# Editing a nanobody against a Bacillota HTH hxlR-type domain-containing protein

Target sequence: MKIRSEFTCPLEVTLDMISGKWKPIIIWRLRLGKQQLSTLNKDIQGINQKMLIQHLSELIECGIVEKITYGGYPLKVEYFLTELGWKFLRGLEVFQKIGQEYLGQYDNKSFLSNAR

Starting nanobody: EVQVVESGGGLVQPGGSLRLSCAASGFTASEVLGYVAWYRQAPGNQHERVAIILSDGFTDYRDSVKGRFTISRDNAKNTGYLQMNSLKSEDTAVYYCATQVRTRGNLGIGREYWGQGTQVTVSS

In silico complex, binder last:
């Protein structure tokens, strides 16, 4: 967990919880419901499995993501957003719309192919 | 033991309306109803999330149902609702309620529970 122990603004806490290039994207991909690791790794361009596992562990530690492990063979694991995670997603939806607006002035398929 | 029970499905003509209910019960004294979500699954397809409502009233919808479906909740009854208007044949599916039950005051700890599903059929 990388939440600073001293701060002057609560925004510093929430930003620390999702700090880095990948954590906001992981939260965004979980908006559709429970996901397996392989699905998340396939859907997030440029992340390797080791980094994905590390980031999921940090998101679980701070209570944004939860993991459920199903018994049986083969072992099945899924990740999903907690209610805290959904509150973060609410804020990220605003950022997603801002990004779409920024890219939308480029009515050019090369930019929009990665917007999803 | 936590229980989730859906109701309100049925057969309706295109353009019609249905209201689904999702009643959650069996909480301990330290637990509250977190989010309520509705999923649907047509034969041969994967589950898809239709709508979600958080304990503070925030809602989000799948694009294909925006403007036609409205999710709501009654926290006193631990019940969520999905009002489905202007129904189309592509809305035909089994609808499942998935709820989080979490510790009071802790948004990050909770388990998700699913009901058995309720059939919605829209046929001309």
């Amino acid at each position: 967990m990388k939440i600073r122990s001293e701060f002057t603004c609560p925004l510093e806490v929430t930003l620390d919880m999702i700090s880095g290039k990948w954590k906001p994207i992981i939260i965004w991909r979980l908006r559709l419901g429970k996901q397996q690791l392989s699905t998340l790794n396939k859907d997030i361009q440029g992340i390797n499995q080791k980094m994905l596992i590390q980031h999921l562990s940090e998101l679980i530690e701070c209570g944004i993501v939860e993991k459920i492990t199903y018994g049986g063979y083969p072992l099945k694991v899924e990740y999903f957003l907690t209610e805290l995670g959904w509150k973060f997603l609410r804020g990220l939806e605003v950022f997603q719309k801002i990004g779409q607006e920024y890219l939308g002035q480029y009515d050019n398929k090369s930019f929009l192919s990665n917007a999803r | 033991e936590v229980q989730v029970v859906e109701s309100g499905g049925g057969l309706v003509q295109p353009g019609g309306s249905l209201r689904l209910s999702c009643a959650a019960s069996g909480f301990t004294a330290s637990e509250v109803l977190g989010y309520v979500a509705w999923y649907r699954q047509a034969p041969g397809n994967q589950h898809e999330r239709v709508a979600i409502i958080l304990s503070d009233g925030f809602t989000d919808y799948r694009d294909s149902v925006k403007g036609r479906f409205t999710i709501s909740r009654d926290n006193a009854k631990n019940t969520g609702y999905l009002q489905m208007n202007s129904l189309k044949s592509e809305d035909t599916a089994v609808y499942y309620c998935a709820t989080q039950v979490r510790t009071r005051g802790n948004l990050g700890i909770g388990r998700e529970y699913w009901g058995q599903g309720t059939q919605v059929t829209v046929s001309s």

The site centred on the target helix bearing E83, L84, W86, K87 and R90. Binder Y35, R49, I52 and L54 surrounded target W86, while binder D56 paired with target K87 and R90. Target E83 was held by binder S55, R102 and L107, among others.

Numbering is sequential along each chain and follows no antibody scheme. Every structure and outcome here was computed, and none was measured. Each round edited the parent, the best design up to that point.

## Round 1: G110K

Following G110K, the complex showed impaired predicted binding, and the edit was dropped. This CDR3 glycine had only grazed target E66 and F80. The lysine variant could not be placed reliably, leaving the cause unclear.

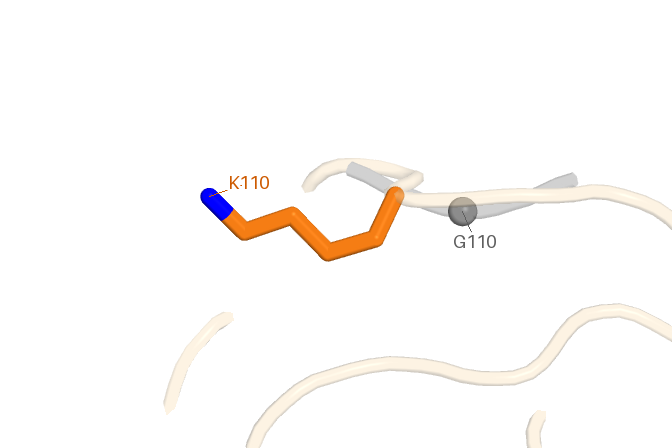
G110K, old residue in gray and new in orange, with no target residue (otherwise blue) near enough to draw. Only one of the repeated predictions is pictured each time, with dashes for its possible hydrogen bonds; the text follows the consensus of the predictions, so the two can differ.

## Round 2: A29S + Q100H

With A29S + Q100H, the binder was predicted to bind more avidly and became the parent. In CDR3, H100 packed against target T82 and E83, which glutamine had merely brushed, and hydrogen-bonded to the E83 backbone. Binder Y35 gained a bond to the target L81 backbone. Position 29 in CDR1 made no lasting contact either way, so H100 seemed the likelier contributor, though it was not isolated.

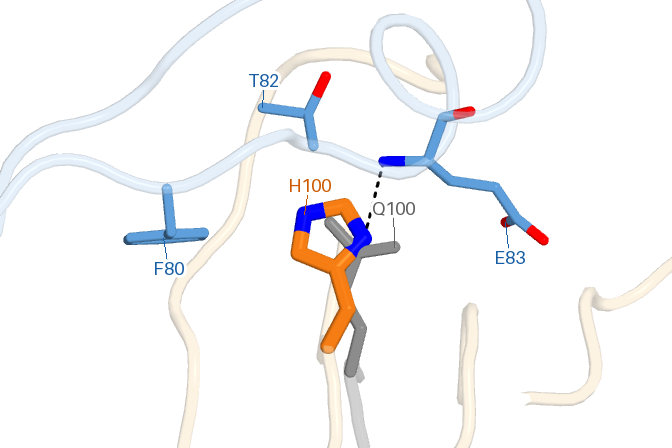
Q100H beside target F80, T82 and E83.

## Round 3: F58W

F58W improved modelled binding and was kept. Both rings lay against target R90 from CDR2, and the broader indole may have offered the arginine more surface.

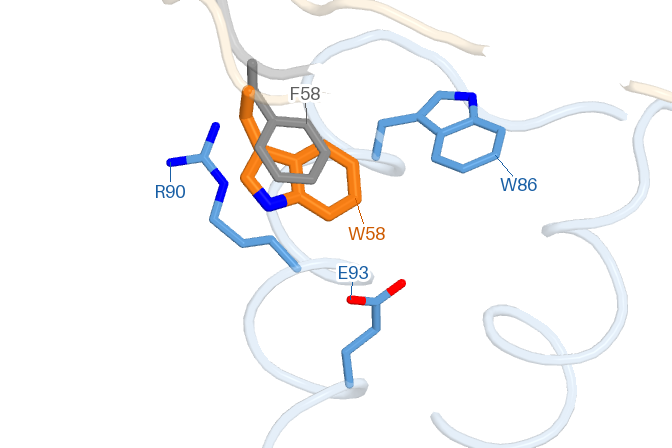
F58W beside target W86, R90 and E93.

## Round 4: L54F

Following L54F, predicted binding fell sharply, and the parent stayed. The CDR2 leucine had nestled against target E83 and W86, whereas the variant had no dependable placement. A rigid ring may have been too bulky there.

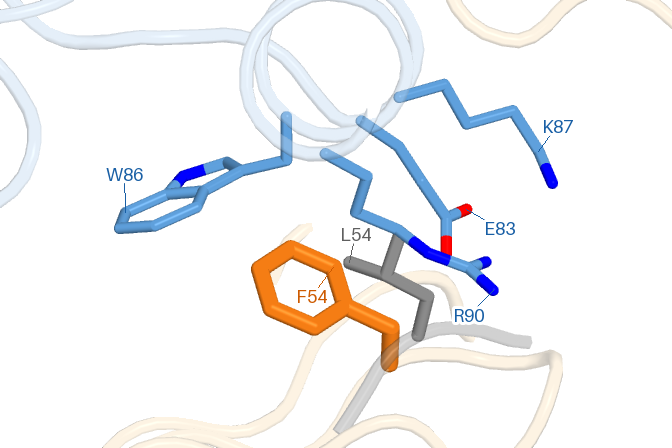
L54F beside target E83, W86, K87 and R90.

## Round 5: L54N + R102H

With L54N + R102H, the binder was expected to bind less avidly, and both were dropped. N54 still met target W86 but no longer E83. In CDR3, H102 touched E83 without arginine's salt bridge, and binder L107 lost its backbone bond to E83. A looser hold on this glutamate plausibly outweighed hydrogen bonds gained elsewhere.

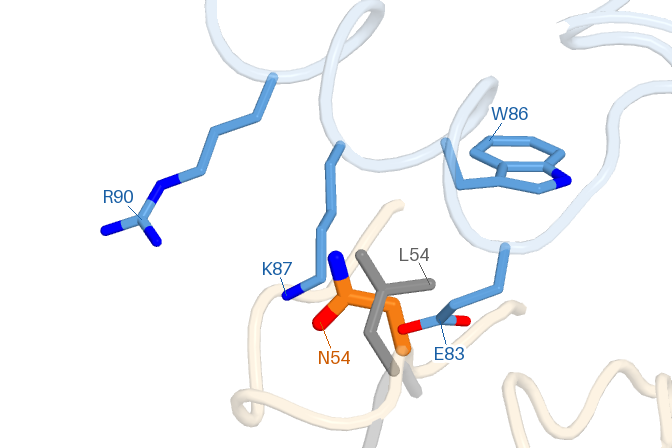
L54N beside target E83, W86, K87 and R90.

## Round 6: D56H + H100Y

D56H + H100Y greatly impaired computed binding and was discarded. In CDR2, H56 lost aspartate's salt bridges to target K87 and R90. Y100 reached target F80 but gave up the bond to the E83 backbone. The lost charge was a reasonable suspect, although the edits were not separated.

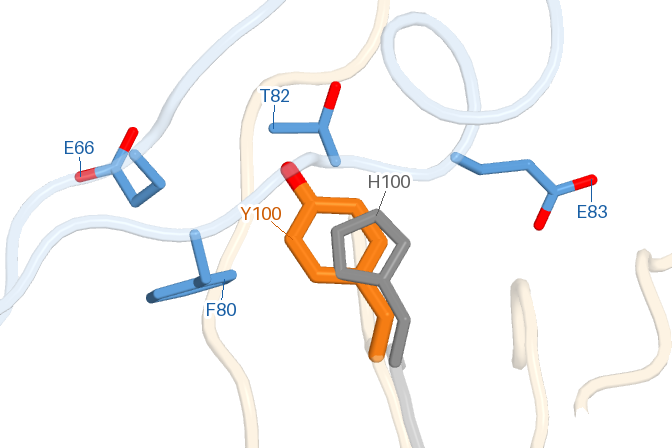
H100Y beside target E66, F80, T82 and E83.

## Round 7: W58F + L107R

Following W58F + L107R, modelled binding was far weaker, and the parent stood. W58 had rested on target R90, while L107 had bonded backbone to backbone with target E83 and L84 and packed against K87. No trustworthy structure emerged to apportion the loss.

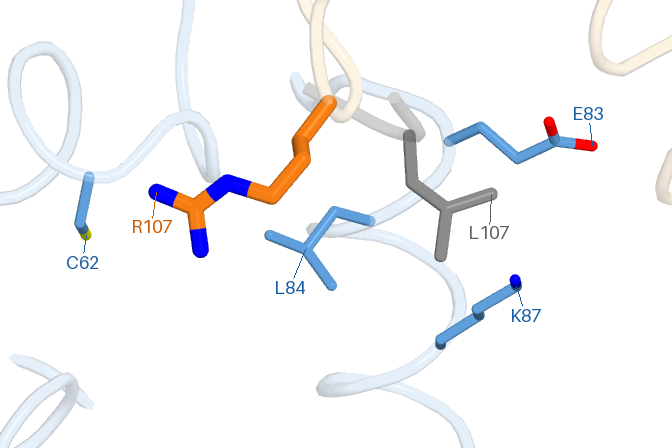
L107R beside target C62, E83, L84 and K87.

## Round 8: G108R

With G108R, the binder was predicted to bind less avidly, so glycine stayed. Where this CDR3 residue had skimmed the surface, arginine bonded to the target E61 and C62 backbones and packed against C62, G63 and L84. Neighbouring binder L107 lost its backbone bond to target E83, suggesting that the added contacts disturbed the loop.

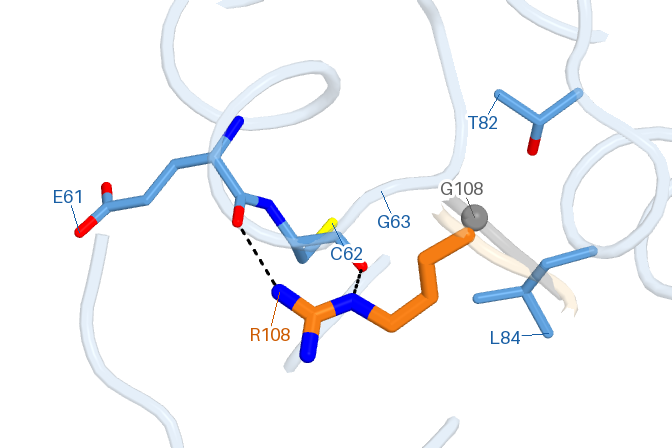
G108R beside target E61, C62, G63, T82 and L84.

## Round 9: Y35G

Y35G impaired predicted binding and was not kept. The CDR1 tyrosine had packed against target T82, E83 and W86 and bonded to the L81 backbone. Glycine left only a faint touch on E83, which probably explained the loss.

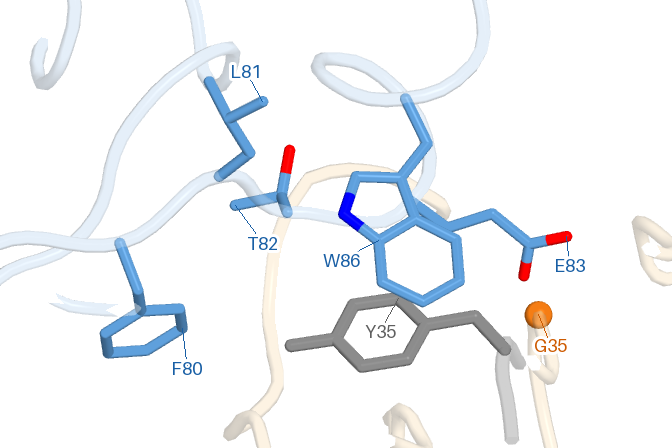
Y35G beside target L81, T82, E83 and W86.

## Round 10: I52F + G110H

Following I52F + G110H, computed binding was severely impaired, and neither edit survived. In CDR2, F52 retained contact with target W86. H110 settled on target T82 and E83, while binder H100 lost that packing and met target F80. The histidines may have competed for one patch, though a cost from F52 remained possible.

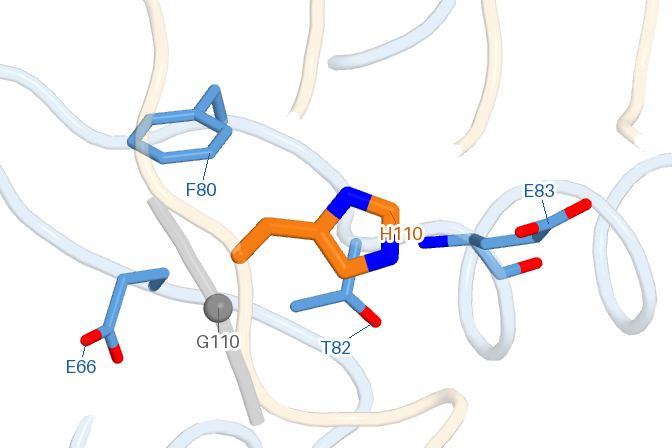
G110H beside target E66, F80, T82 and E83.

## Round 11: D56W

With D56W, the binder was expected to bind far less avidly, and aspartate stayed. The variant's placement was uncertain, but a bulky neutral ring could not replace the salt bridges to target K87 and R90, a likely cause.

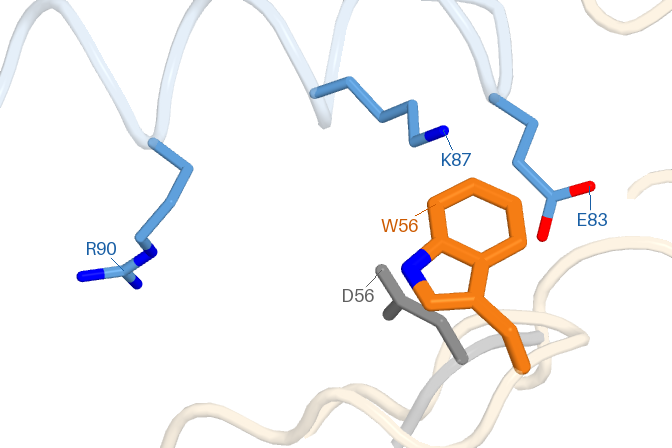
D56W beside target E83, K87 and R90.

## Round 12: I52L

I52L made essentially no difference to modelled binding and was not adopted. Both isomers packed against target W86, which apparently accepted either branching pattern.

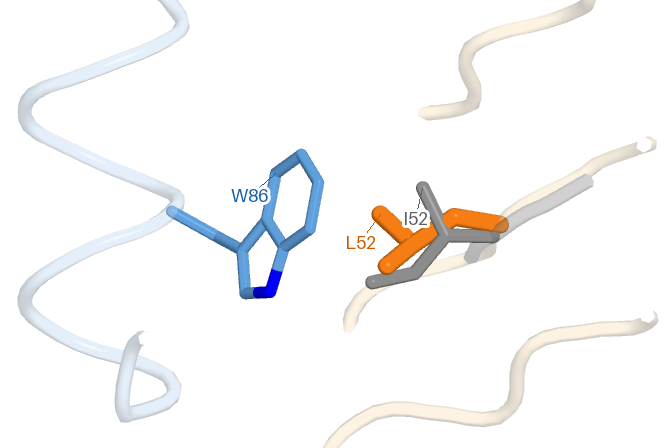
I52L beside target W86.

## Round 13: H100W

Following H100W, the complex showed improved predicted binding, giving a new parent. Tryptophan packed against target F80 and T82, and binder E112 gained a salt bridge to target K34. These gains seemed to outweigh the contacts with target E83 lost at binder positions 100, 102 and 107.

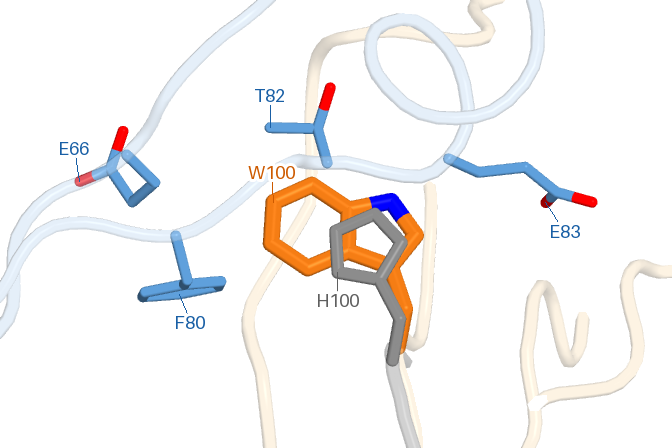
H100W beside target E66, F80, T82 and E83.

## Round 14: W58F + I109K

With W58F + I109K, the binder was predicted to bind much as before, and the parent stayed. F58 preserved packing against target W86 and R90, while CDR3 position 109 had no stable contact before or after. Gains elsewhere, including a hydrogen bond from binder Y39 to target K34, may have offset the smaller ring.

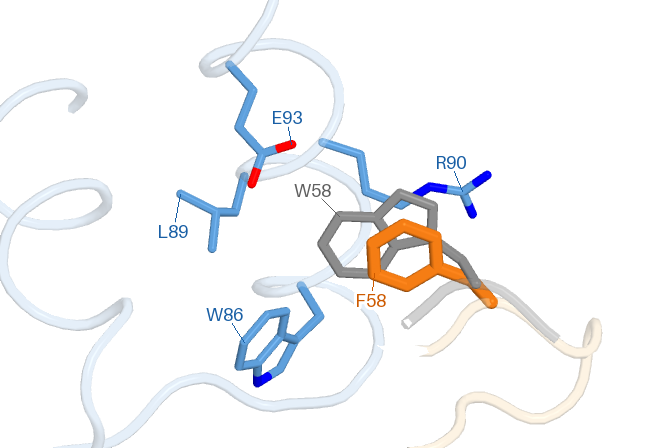
W58F beside target W86, L89, R90 and E93.

## Round 15: W58F + G108S

W58F + G108S left computed binding about level and was not carried forward. F58 kept target R90 but lost W86, while S108 replaced glycine's glancing contacts with a bond to the target C62 backbone. The effects may have cancelled.

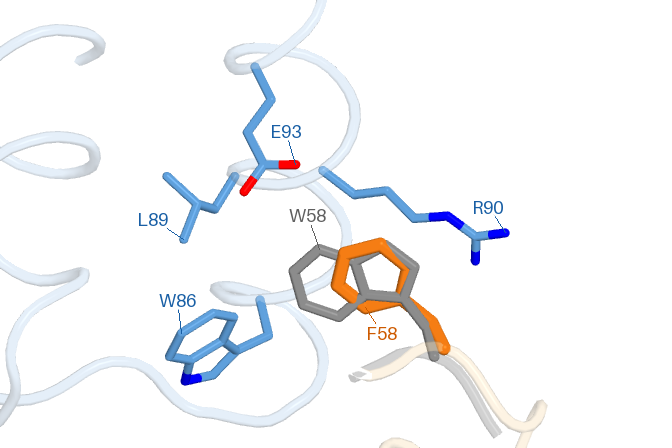
W58F beside target W86, L89, R90 and E93.

## Round 16: L54I + L107R

Following L54I + L107R, predicted binding was roughly unchanged, and the parent stood. I54 kept target W86 and added E83, which also gained a bond from binder Y35. R107 gave up leucine's packing against target L84 and K87, and salt bridges to target K87 and E83 disappeared. The contacts did not clearly explain why these losses were tolerated.

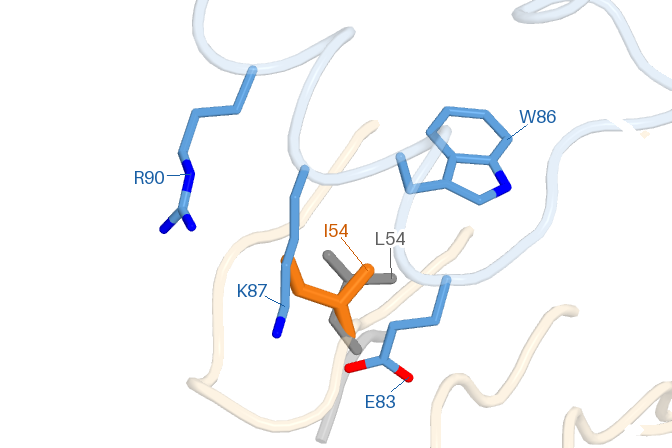
L54I beside target E83, W86, K87 and R90.

## Round 17: D56E

With D56E, the binder was expected to bind about as before, so aspartate remained. Glutamate kept the salt bridges to target K87 and R90, although it approached the like-charged E83. Charge appeared to matter more than length.

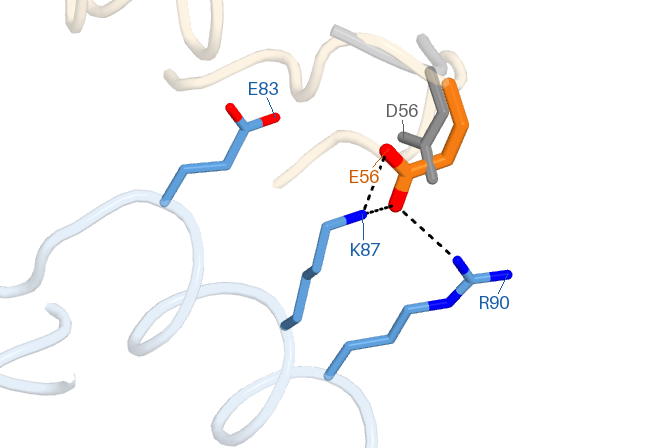
D56E beside target E83, K87 and R90.

## Round 18: L107T + E112I

L107T + E112I improved modelled binding, and both were kept. T107 packed against target E83 and L84 and bonded to both, backbone to backbone. In CDR3, I112 traded the salt bridge with target K34 for packing against I68, retaining F80. Binder framework residues Y39 and H47 engaged target K34, while binder D56 lost target K87. Better loop seating and nonpolar coverage may both have helped, but neither edit was tested alone.

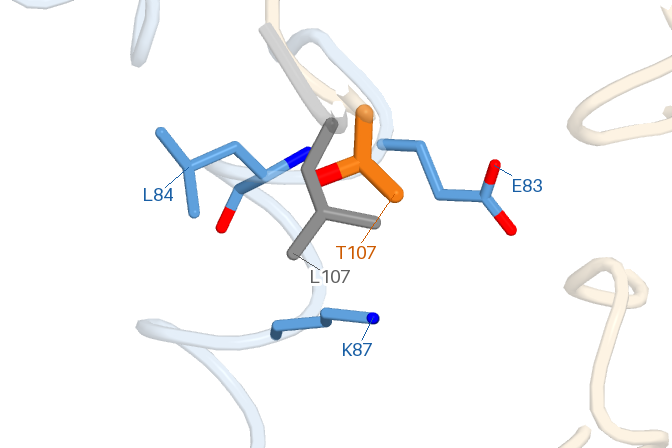
L107T beside target E83, L84 and K87.

## Final design: A29S + F58W + Q100W + L107T + E112I

The best design came from round 18. It was predicted to bind far better than the start, with a confidently modelled interface.

Final sequence: EVQVVESGGGLVQPGGSLRLSCAASGFTSSEVLGYVAWYRQAPGNQHERVAIILSDGWTDYRDSVKGRFTISRDNAKNTGYLQMNSLKSEDTAVYYCATWVRTRGNTGIGRIYWGQGTQVTVSS

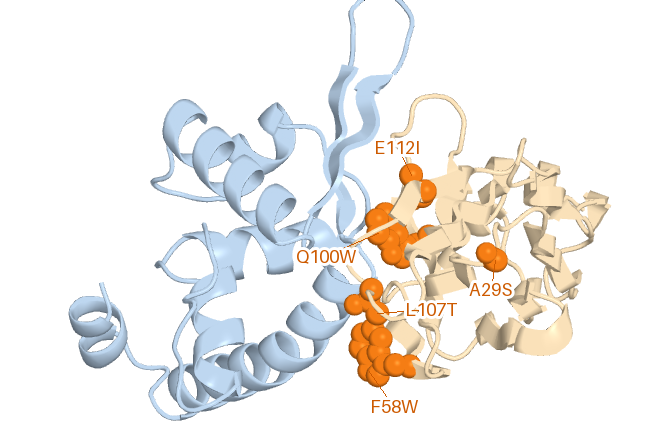
The final complex, target pale blue and binder pale orange, with side chains that differ from the start as orange spheres.

## What this target wants from a binder

The predictions favored a close fit around target E83 and W86, with binder tyrosine at 35 and leucine or isoleucine at 52 and 54. Binder S55 and R102 supplied polar partners for E83. Facing target R90, the preferred side chains were an acid at 56 and an aromatic at 58, where tryptophan beat phenylalanine in the only isolated comparison.

In CDR3, the predictions favored tryptophan at 100 against target F80 and T82. They also favored threonine at 107, its backbone bonded to target E83 and L84, together with isoleucine at 112 over the target's strand residues I68 and F80.

The models argued against stripping the ring from binder position 35, putting phenylalanine at 54, removing the acid at 56, or replacing the glycines at 108 and 110 with large side chains, even where those made new contacts.